# Mutating a nanobody against a Burkholderiaceae bacteriophage protein

The target was a bacteriophage protein from Burkholderiaceae, or possibly one domain of it.

Target sequence: MLPNRLNSRIADVICQTIAEERSAADTTSPAWRERCEVAQVAMFTDSDRRIFLSSIAHRRGEAAANALEQSADALRTQAIFKLARKPS

Starting nanobody, numbered sequentially along the chain: QVQLQESGGGLVQPGGSLRLSCAASGRTLSIYPSSWFRQAPGKEREFVATAFLFDDVAFYADSVQGRFTVSRDNAKNTVYLQMNSLKPEDTAVYYCAIGTSITSDSSSNYWGQGTQVTVSS

Backbone model:
Amino acid sequence: MLPNRLNSRIADVICQTIAEERSAADTTSPAWRERCEVAQVAMFTDSDRRIFLSSIAHRRGEAAANALEQSADALRTQAIFKLARKPS
Amino acid sequence: QVQLQESGGGLVQPGGSLRLSCAASGRTLSIYPSSWFRQAPGKEREFVATAFLFDDVAFYADSVQGRFTVSRDNAKNTVYLQMNSLKPEDTAVYYCAIGTSITSDSSSNYWGQGTQVTVSS
Repeated sequence: MLPNRLNSRIADVICQTIAEERSAADTTSPAWRERCEVAQVAMFTDSDRRIFLSSIAHRRGEAAANALEQSADALRTQAIFKLARKPS
Repeated sequence: QVQLQESGGGLVQPGGSLRLSCAASGRTLSIYPSSWFRQAPGKEREFVATAFLFDDVAFYADSVQGRFTVSRDNAKNTVYLQMNSLKPEDTAVYYCAIGTSITSDSSSNYWGQGTQVTVSS
């Protein structure tokens, strides 16, 4: 079975986006850890995302899980938009 | 193609420790998440831990938080899972996954063969 190339491309863009943000970030900060968590969820698909977010809801409450998912969806949408552009 | 080889599994008593290794070839680990999943008999494969991109940022399933530590050695292209305070419930085949999609059931992941961990008195 071949890898899902669209999901791989989206995740590549997410990784590149986070690497760019890192250059201006305080990587020891809680905000940076939260940003990495957003990226992790944005790269999850299907059941792994649901399980991870359910764990967040259990540990930190439903509001935190919802906010995390919303941020992850925004990042994923940003990555899809970047893929539609043709850099070179 | 990525090829992954897990090692370090075995039989251990409750409360014991074990360190799993996952050596990768064909792709560097440096910018991609590396994850551990596990599958107990009769259960679906479940997320355990991720060593994220940079700076040793890591995320864990609730069931292992505080007991397991994931880490990376990018020079050796290897990812590790240090498992402490092991419980019988941790008994499973542990799989290493590298990929840009980290789903437990995705054909878009590259999976290793797995290593058996058995926690039993």

All structures and binding changes described here were predicted by computation, not observed in experiments.

## Trial 1

The starting design was the first parent, meaning the best design so far, and received Phe52Tyr, Phe54Pro and Ser108Gly. In CDR2, Phe52 had rested against target Cys36, Ala39, Gln40 and Met43, and Phe54 against target Arg22. Ser108 in CDR3 had grazed target Asn4.

Predicted binding was weaker, and the parent was kept. The variant could not be placed reliably, leaving the cause open.

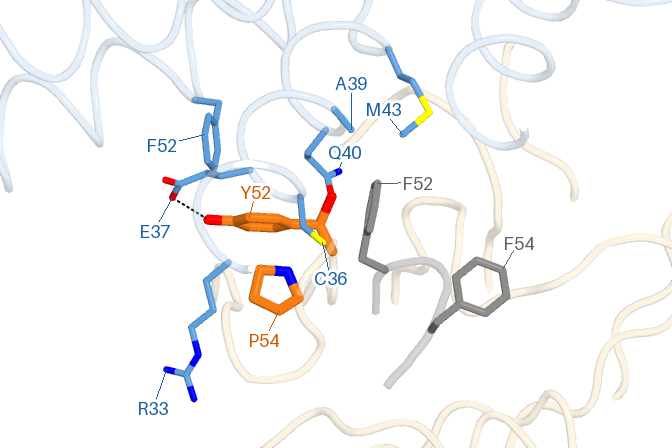
Phe52Tyr and Phe54Pro near target Cys36, Gln40 and Met43, with old side chains gray, new ones orange and target residues blue. The close-ups each come from a single predicted structure, whose polar contacts are dashed; the text goes by what most predictions agree on, which may be fewer bonds.

## Trial 2

Phe52Asn was combined with Ile102Trp and Thr103Asn in CDR3. The binder's Phe52 had covered the target helix from Cys36 to Met43, Ile102 had brushed target Gln40, Met43 and Phe44, and Thr103 had met target Thr45.

The set was predicted to impair binding and was dropped. No dependable pose emerged, though lost aromatic packing at position 52 may have contributed.

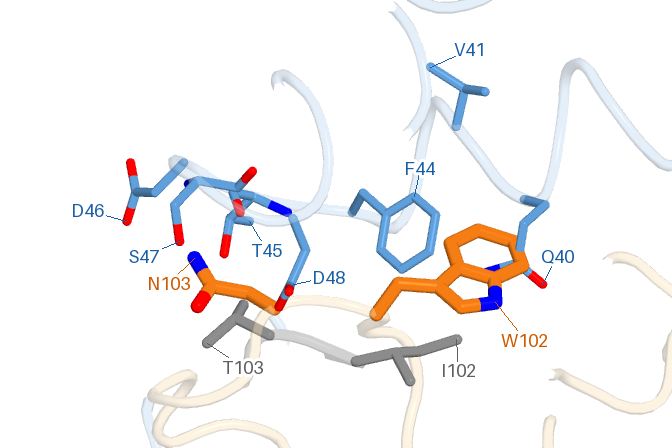
Ile102Trp and Thr103Asn, overlaid on the parent's pose, near target Gln40, Phe44 and Thr45.

## Trial 3

This trial joined Tyr32His, Val57Asp and Thr100Val. Tyr32 in CDR1 had hydrogen-bonded to target Asp12, and Val57 in CDR2 had touched target Cys36. Thr100 in CDR3 had hydrogen-bonded to target Ser8 and lain against Ala11 and Asp12.

The mutations were predicted to be damaging, so the parent stayed. The pose was uncertain, and either lost hydrogen bonds or a charge beside target Cys36 could have been responsible.

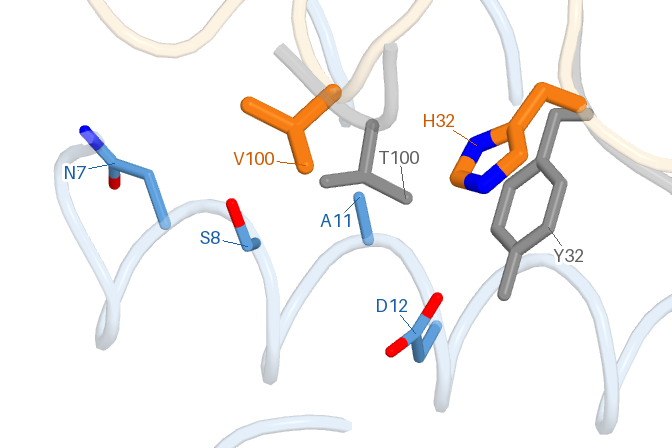
Thr100Val and Tyr32His, overlaid on the parent's pose, near target Ser8, Ala11 and Asp12.

## Trial 4

Leu53Val shortened a CDR2 side chain that had only skimmed target Ile18.

It was predicted to be tolerated but was not adopted. Although its contacts could not be established, the result suggested that this marginal leucine contributed little.

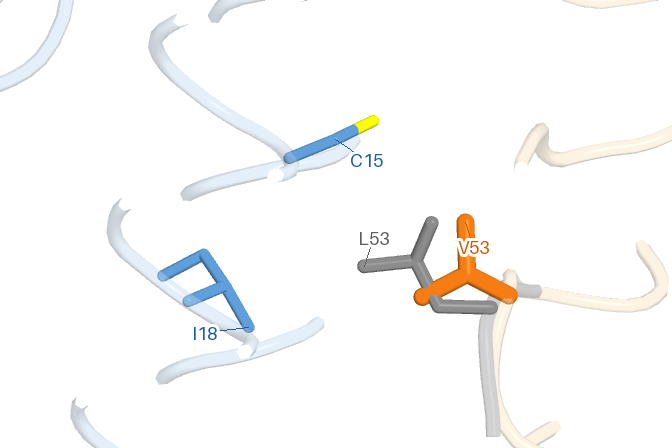
Leu53Val beside target Cys15 and Ile18.

## Trial 5

Phe54Leu replaced the CDR2 ring that had leaned on target Arg22.

Predicted binding was about the same, and the parent was retained. No trustworthy pose was available, but leucine may have supplied enough nonpolar surface to stand in for the ring.

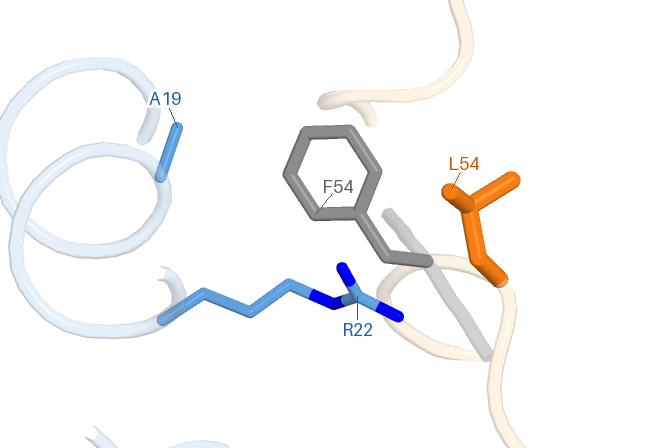
Phe54Leu beside target Ala19 and Arg22.

## Trial 6

Phe59Tyr was paired with Ile102Val. Phe59 in CDR2 had nestled among target Arg33, Cys36, Glu37, Gln40 and Phe52, whereas Ile102 had made glancing contact with target Gln40, Met43 and Phe44.

The pair was predicted to impair binding and was set aside. A hydroxyl might have fitted poorly in the enclosed site of Phe59, but without a reliable structure or separate variants, neither mutation could be blamed.

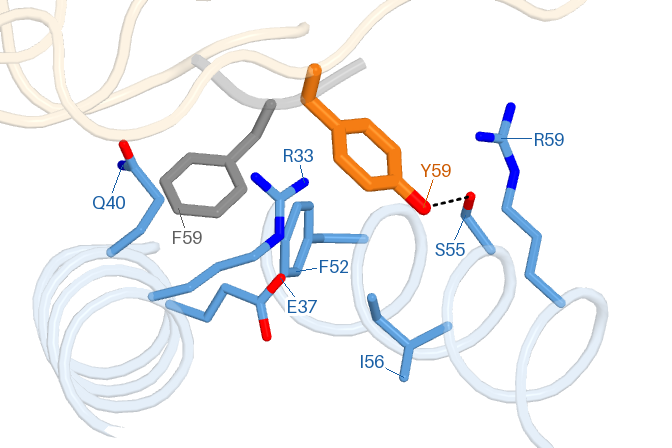
Phe59Tyr among target Arg33, Glu37, Gln40 and Phe52.

## Trial 7

Tyr32Ala and Thr50Ser both trimmed side chains. Tyr32 had hydrogen-bonded to target Asp12, and Thr50 in CDR2 had sat against target Gln40.

Predicted binding was weaker, and neither was kept. The binding mode was unresolved, but removing the tyrosine's phenol group or the threonine's methyl plausibly cost useful contact.

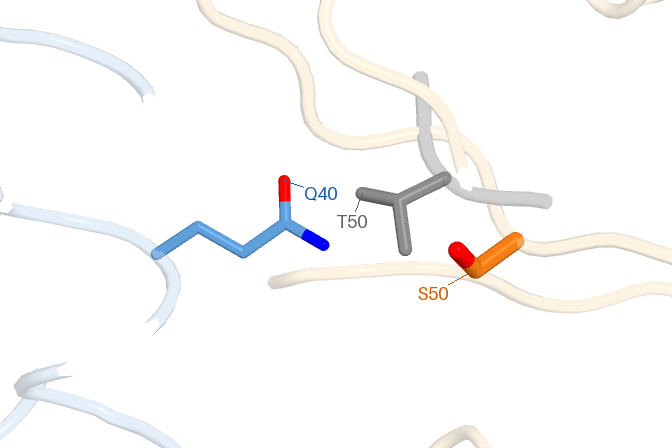
Thr50Ser beside target Gln40.

## Trial 8

Ala97Arg and Asp105Glu altered CDR3 residues that had made no consistent contact with the target.

The pair was predicted to improve binding greatly, and the variant became the parent. Arg97 formed a salt bridge with target Asp48, while Glu105 remained unengaged. The pose shifted, bringing framework Phe37 and Arg45 against target Ile51, and binder Tyr32 against target Ala11. Binder Asp55 lost its salt bridge to target Arg22, and binder Phe47 and Asp62 left target Phe44 and Ser55, respectively. Pairing a long, positive side chain with Asp48 seemed the likeliest cause, although Ala97Arg was never tested alone.

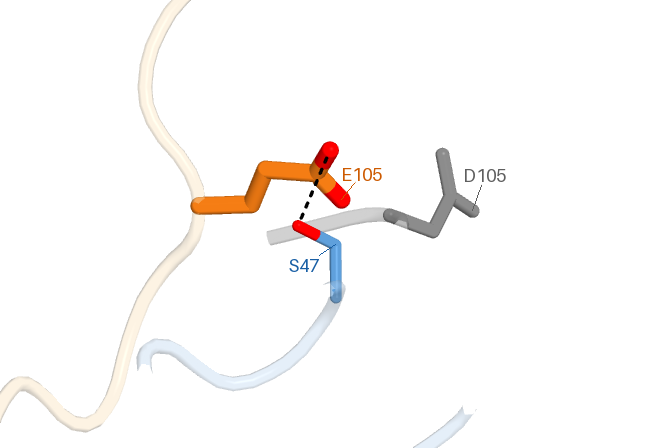
Asp105Glu near target Ser47, with the earlier binder overlaid on the new pose.

## Trial 9

Ser104Asn changed a CDR3 residue that lay just within reach of target Asp46 in the new parent.

The mutation was predicted to be tolerated, and the parent stood. Asn104 found no lasting partner, consistent with a position now at the edge of the interface.

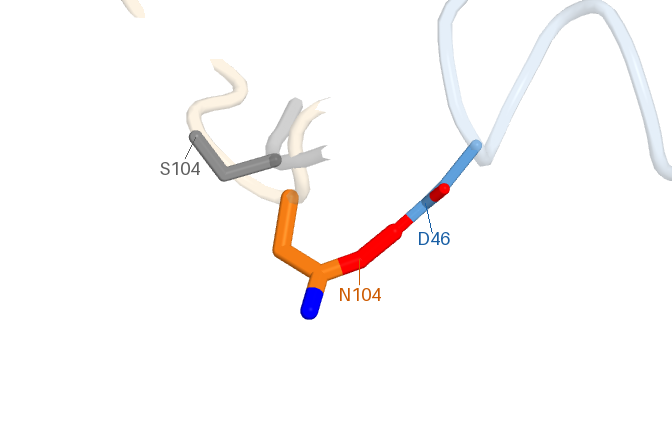
Ser104Asn near target Asp46.

## Trial 10

Ser104Asn returned alongside Leu53Ile and Ser101Gly. Leu53 had contacted target Cys15, and Ser104 had grazed target Asp46. Ser101 in CDR3 had touched target Ile10, hydrogen-bonded to Arg76 and shared a backbone hydrogen bond with Met43.

Predicted binding was stronger, and all three mutations were carried forward. Ile53 stayed against target Cys15, Gly101 only brushed target Asn7, Met43 and Thr45, and Asn104 skimmed target Asn4. These contacts did not explain the gain, though glycine may have let the loop relax.

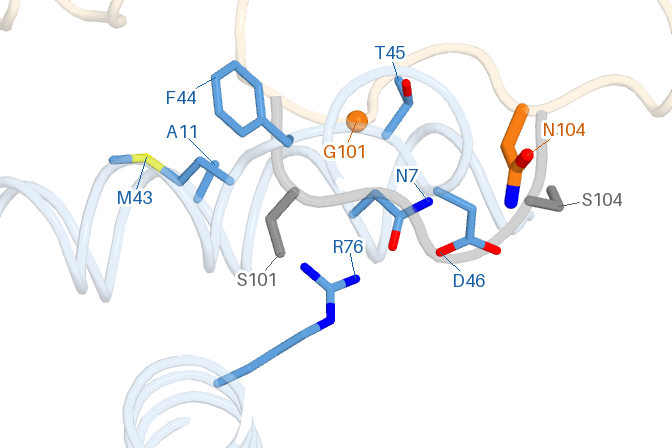
Ser101Gly and Ser104Asn with target Asn7, Met43, Thr45, Asp46 and Arg76.

## Trial 11

Thr100Asp placed a carboxylate in CDR3, at a residue whose backbone had hydrogen-bonded to that of target Met43.

It was predicted to be advantageous and entered the parent. Asp100 made only faint contact with target Asn7, Ser8 and Ala11. Framework Trp111 settled against target Asp48, while binder Tyr32 left target Ala11 and binder Phe52 left target Met43. The benefit may have been indirect, since the aspartate's own contacts did not account for it.

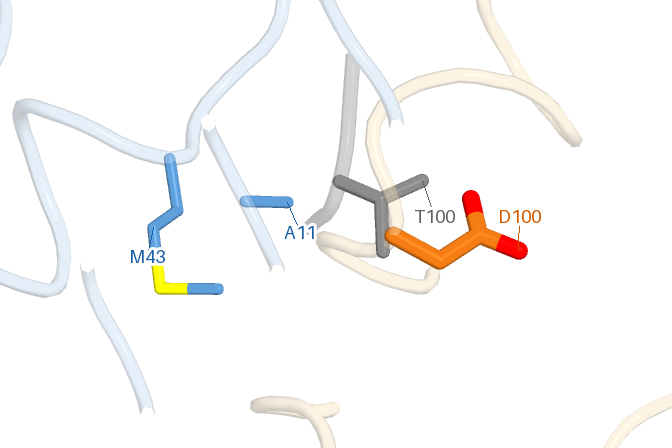
Thr100Asp near target Ala11 and Met43.

## Trial 12

Ser35Ala removed the hydroxyl from a CDR1 residue that had lightly touched target Gln40 and Phe44.

The mutation was predicted to impair binding and was discarded. Ala35 pressed against target Phe44, and binder Ile102 reached target Ser8. However, framework Phe37 lost contact with Phe44, and framework Tyr60 lost its backbone hydrogen bond to target Arg59. Those losses apparently outweighed the new packing.

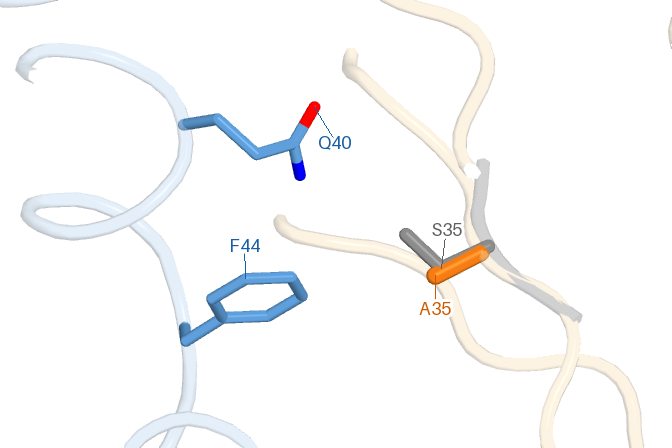
Ser35Ala beside target Gln40 and Phe44.

## Trial 13

Tyr32Trp enlarged the CDR1 aromatic that had hydrogen-bonded to target Asp12.

Predicted binding was weaker, so tyrosine stayed. The tryptophan lay against Asp12 without that bond, and binder Phe59 lost contact with target Gln40. The carboxylate probably gained more from a well-placed hydroxyl than from a larger ring.

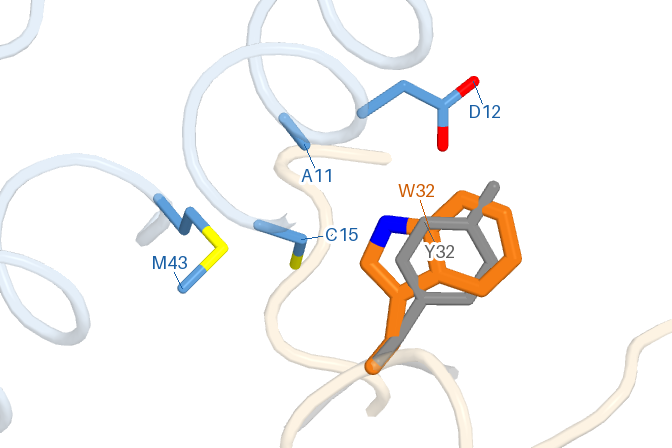
Tyr32Trp near target Ala11, Asp12, Cys15 and Met43.

## Trial 14

Pro33Arg put a long, charged side chain in CDR1, where proline had rested on target Met43.

It was predicted to be strongly damaging and was rejected. The new arginine formed a salt bridge with target Asp12 and contacted Cys15 and Met43, but the pose moved. Binder Phe47 reached target Ile51 and Ser55, and binder Phe52 regained target Met43. Meanwhile, the hydrogen bonds from Tyr32 to target Asp12 and from Thr50 to target Gln40 disappeared, as did the contact of Phe37 with target Phe44. Accommodating arginine seemed to cost more than its salt bridge returned.

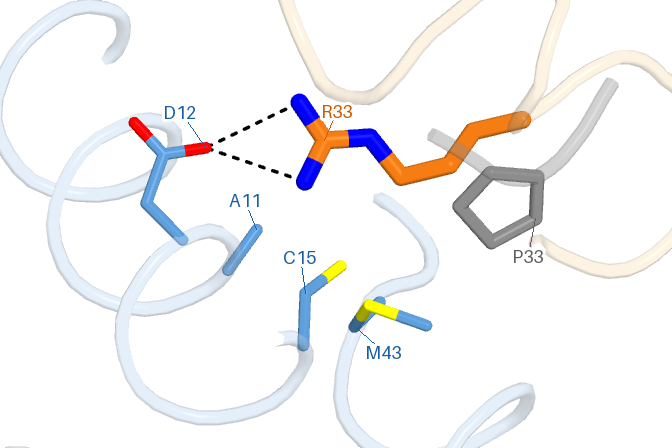
Pro33Arg near target Asp12, Cys15 and Met43.

## Trial 15

Phe59Tyr was tried with Asn104Leu. Phe59 had lain against target Arg33, Cys36, Glu37 and Gln40, and Asn104 had brushed target Thr45.

Predicted binding was much weaker, leaving the parent unchanged. Tyr59 kept the packing and added hydrogen bonds to the backbone of target Arg33 and Glu37, while Leu104 rested on target Thr45. Binder Asp56 gained contact with target Thr27 and a hydrogen bond to target Trp32, and binder Phe54 left target Cys36. The contacts did not explain so large a loss. Phe59Tyr was suspect after trial 6, but it had not been isolated.

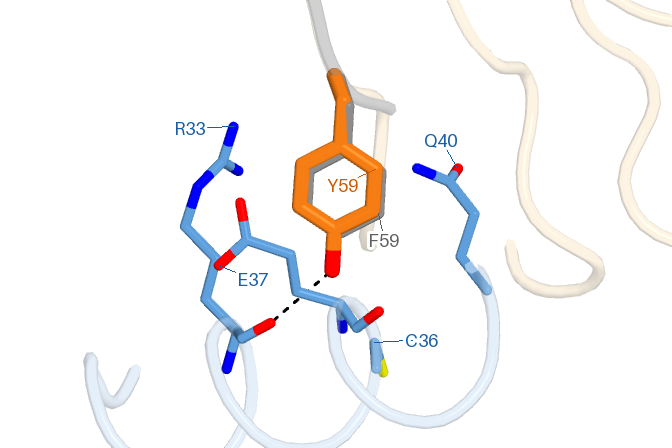
Phe59Tyr against target Arg33, Cys36, Glu37 and Gln40.

## Trial 16

Thr50Lys replaced a small CDR2 residue that had both contacted and hydrogen-bonded to target Gln40.

The mutation was predicted to impair binding severely and was not kept. No credible pose was found. Lysine was probably too long for this central position, with a charge that was costly to bury.

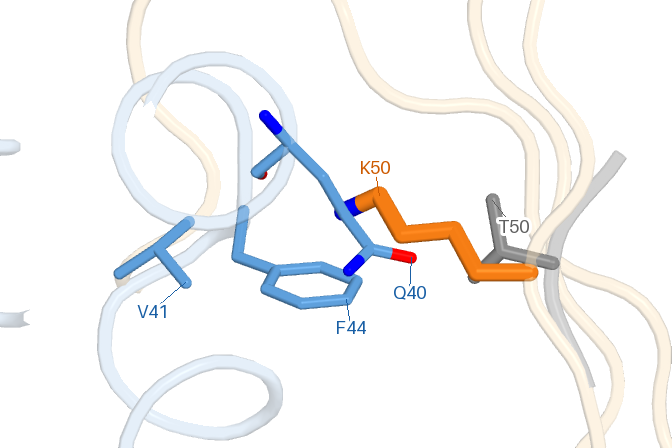
Thr50Lys, overlaid on the parent's pose, near target Gln40, Val41 and Phe44.

## The final design

The best design came from trial 11 and carried Leu53Ile, Ala97Arg, Thr100Asp, Ser101Gly, Ser104Asn and Asp105Glu. Its predicted binding was far stronger than that of the starting nanobody, and its interface was modelled with confidence.

Final sequence: QVQLQESGGGLVQPGGSLRLSCAASGRTLSIYPSSWFRQAPGKEREFVATAFIFDDVAFYADSVQGRFTVSRDNAKNTVYLQMNSLKPEDTAVYYCRIGDGITNESSSNYWGQGTQVTVSS

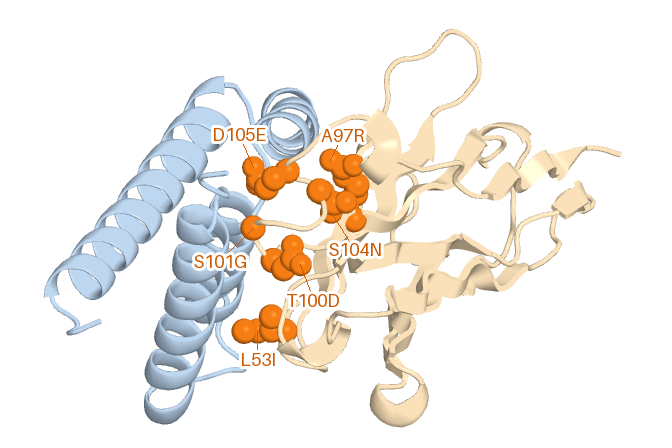
The whole final complex, with the target pale blue, the binder pale orange and side chains that differ from the start as orange spheres.

## What the target wants from a binder

The predictions favored a largely nonpolar CDR2. Binder Phe52, Phe54, Val57 and Phe59 gathered around target Cys36, and Ile53 met target Cys15. Positions 53 and 54 accepted smaller nonpolar residues, at least in the starting design.

The favored polar contacts were Arg97 with target Asp48, which accompanied the largest gain, Tyr32 with target Asp12, and a compact Thr50 with target Gln40. Acidic binder residues 56 and 62 paired with target Arg22 and Arg59, and framework Phe37, Arg45 and Trp111 covered target Ile51, although none of these positions was varied.

The predictions argued against long, positive side chains at binder positions 33 and 50, tryptophan at 32 and alanine at 35. Replacing binder Phe52 or Phe59 also looked unfavorable, but was tested only in combinations. New contacts alone did not ensure stronger predicted binding, particularly when established hydrogen bonds were lost in exchange.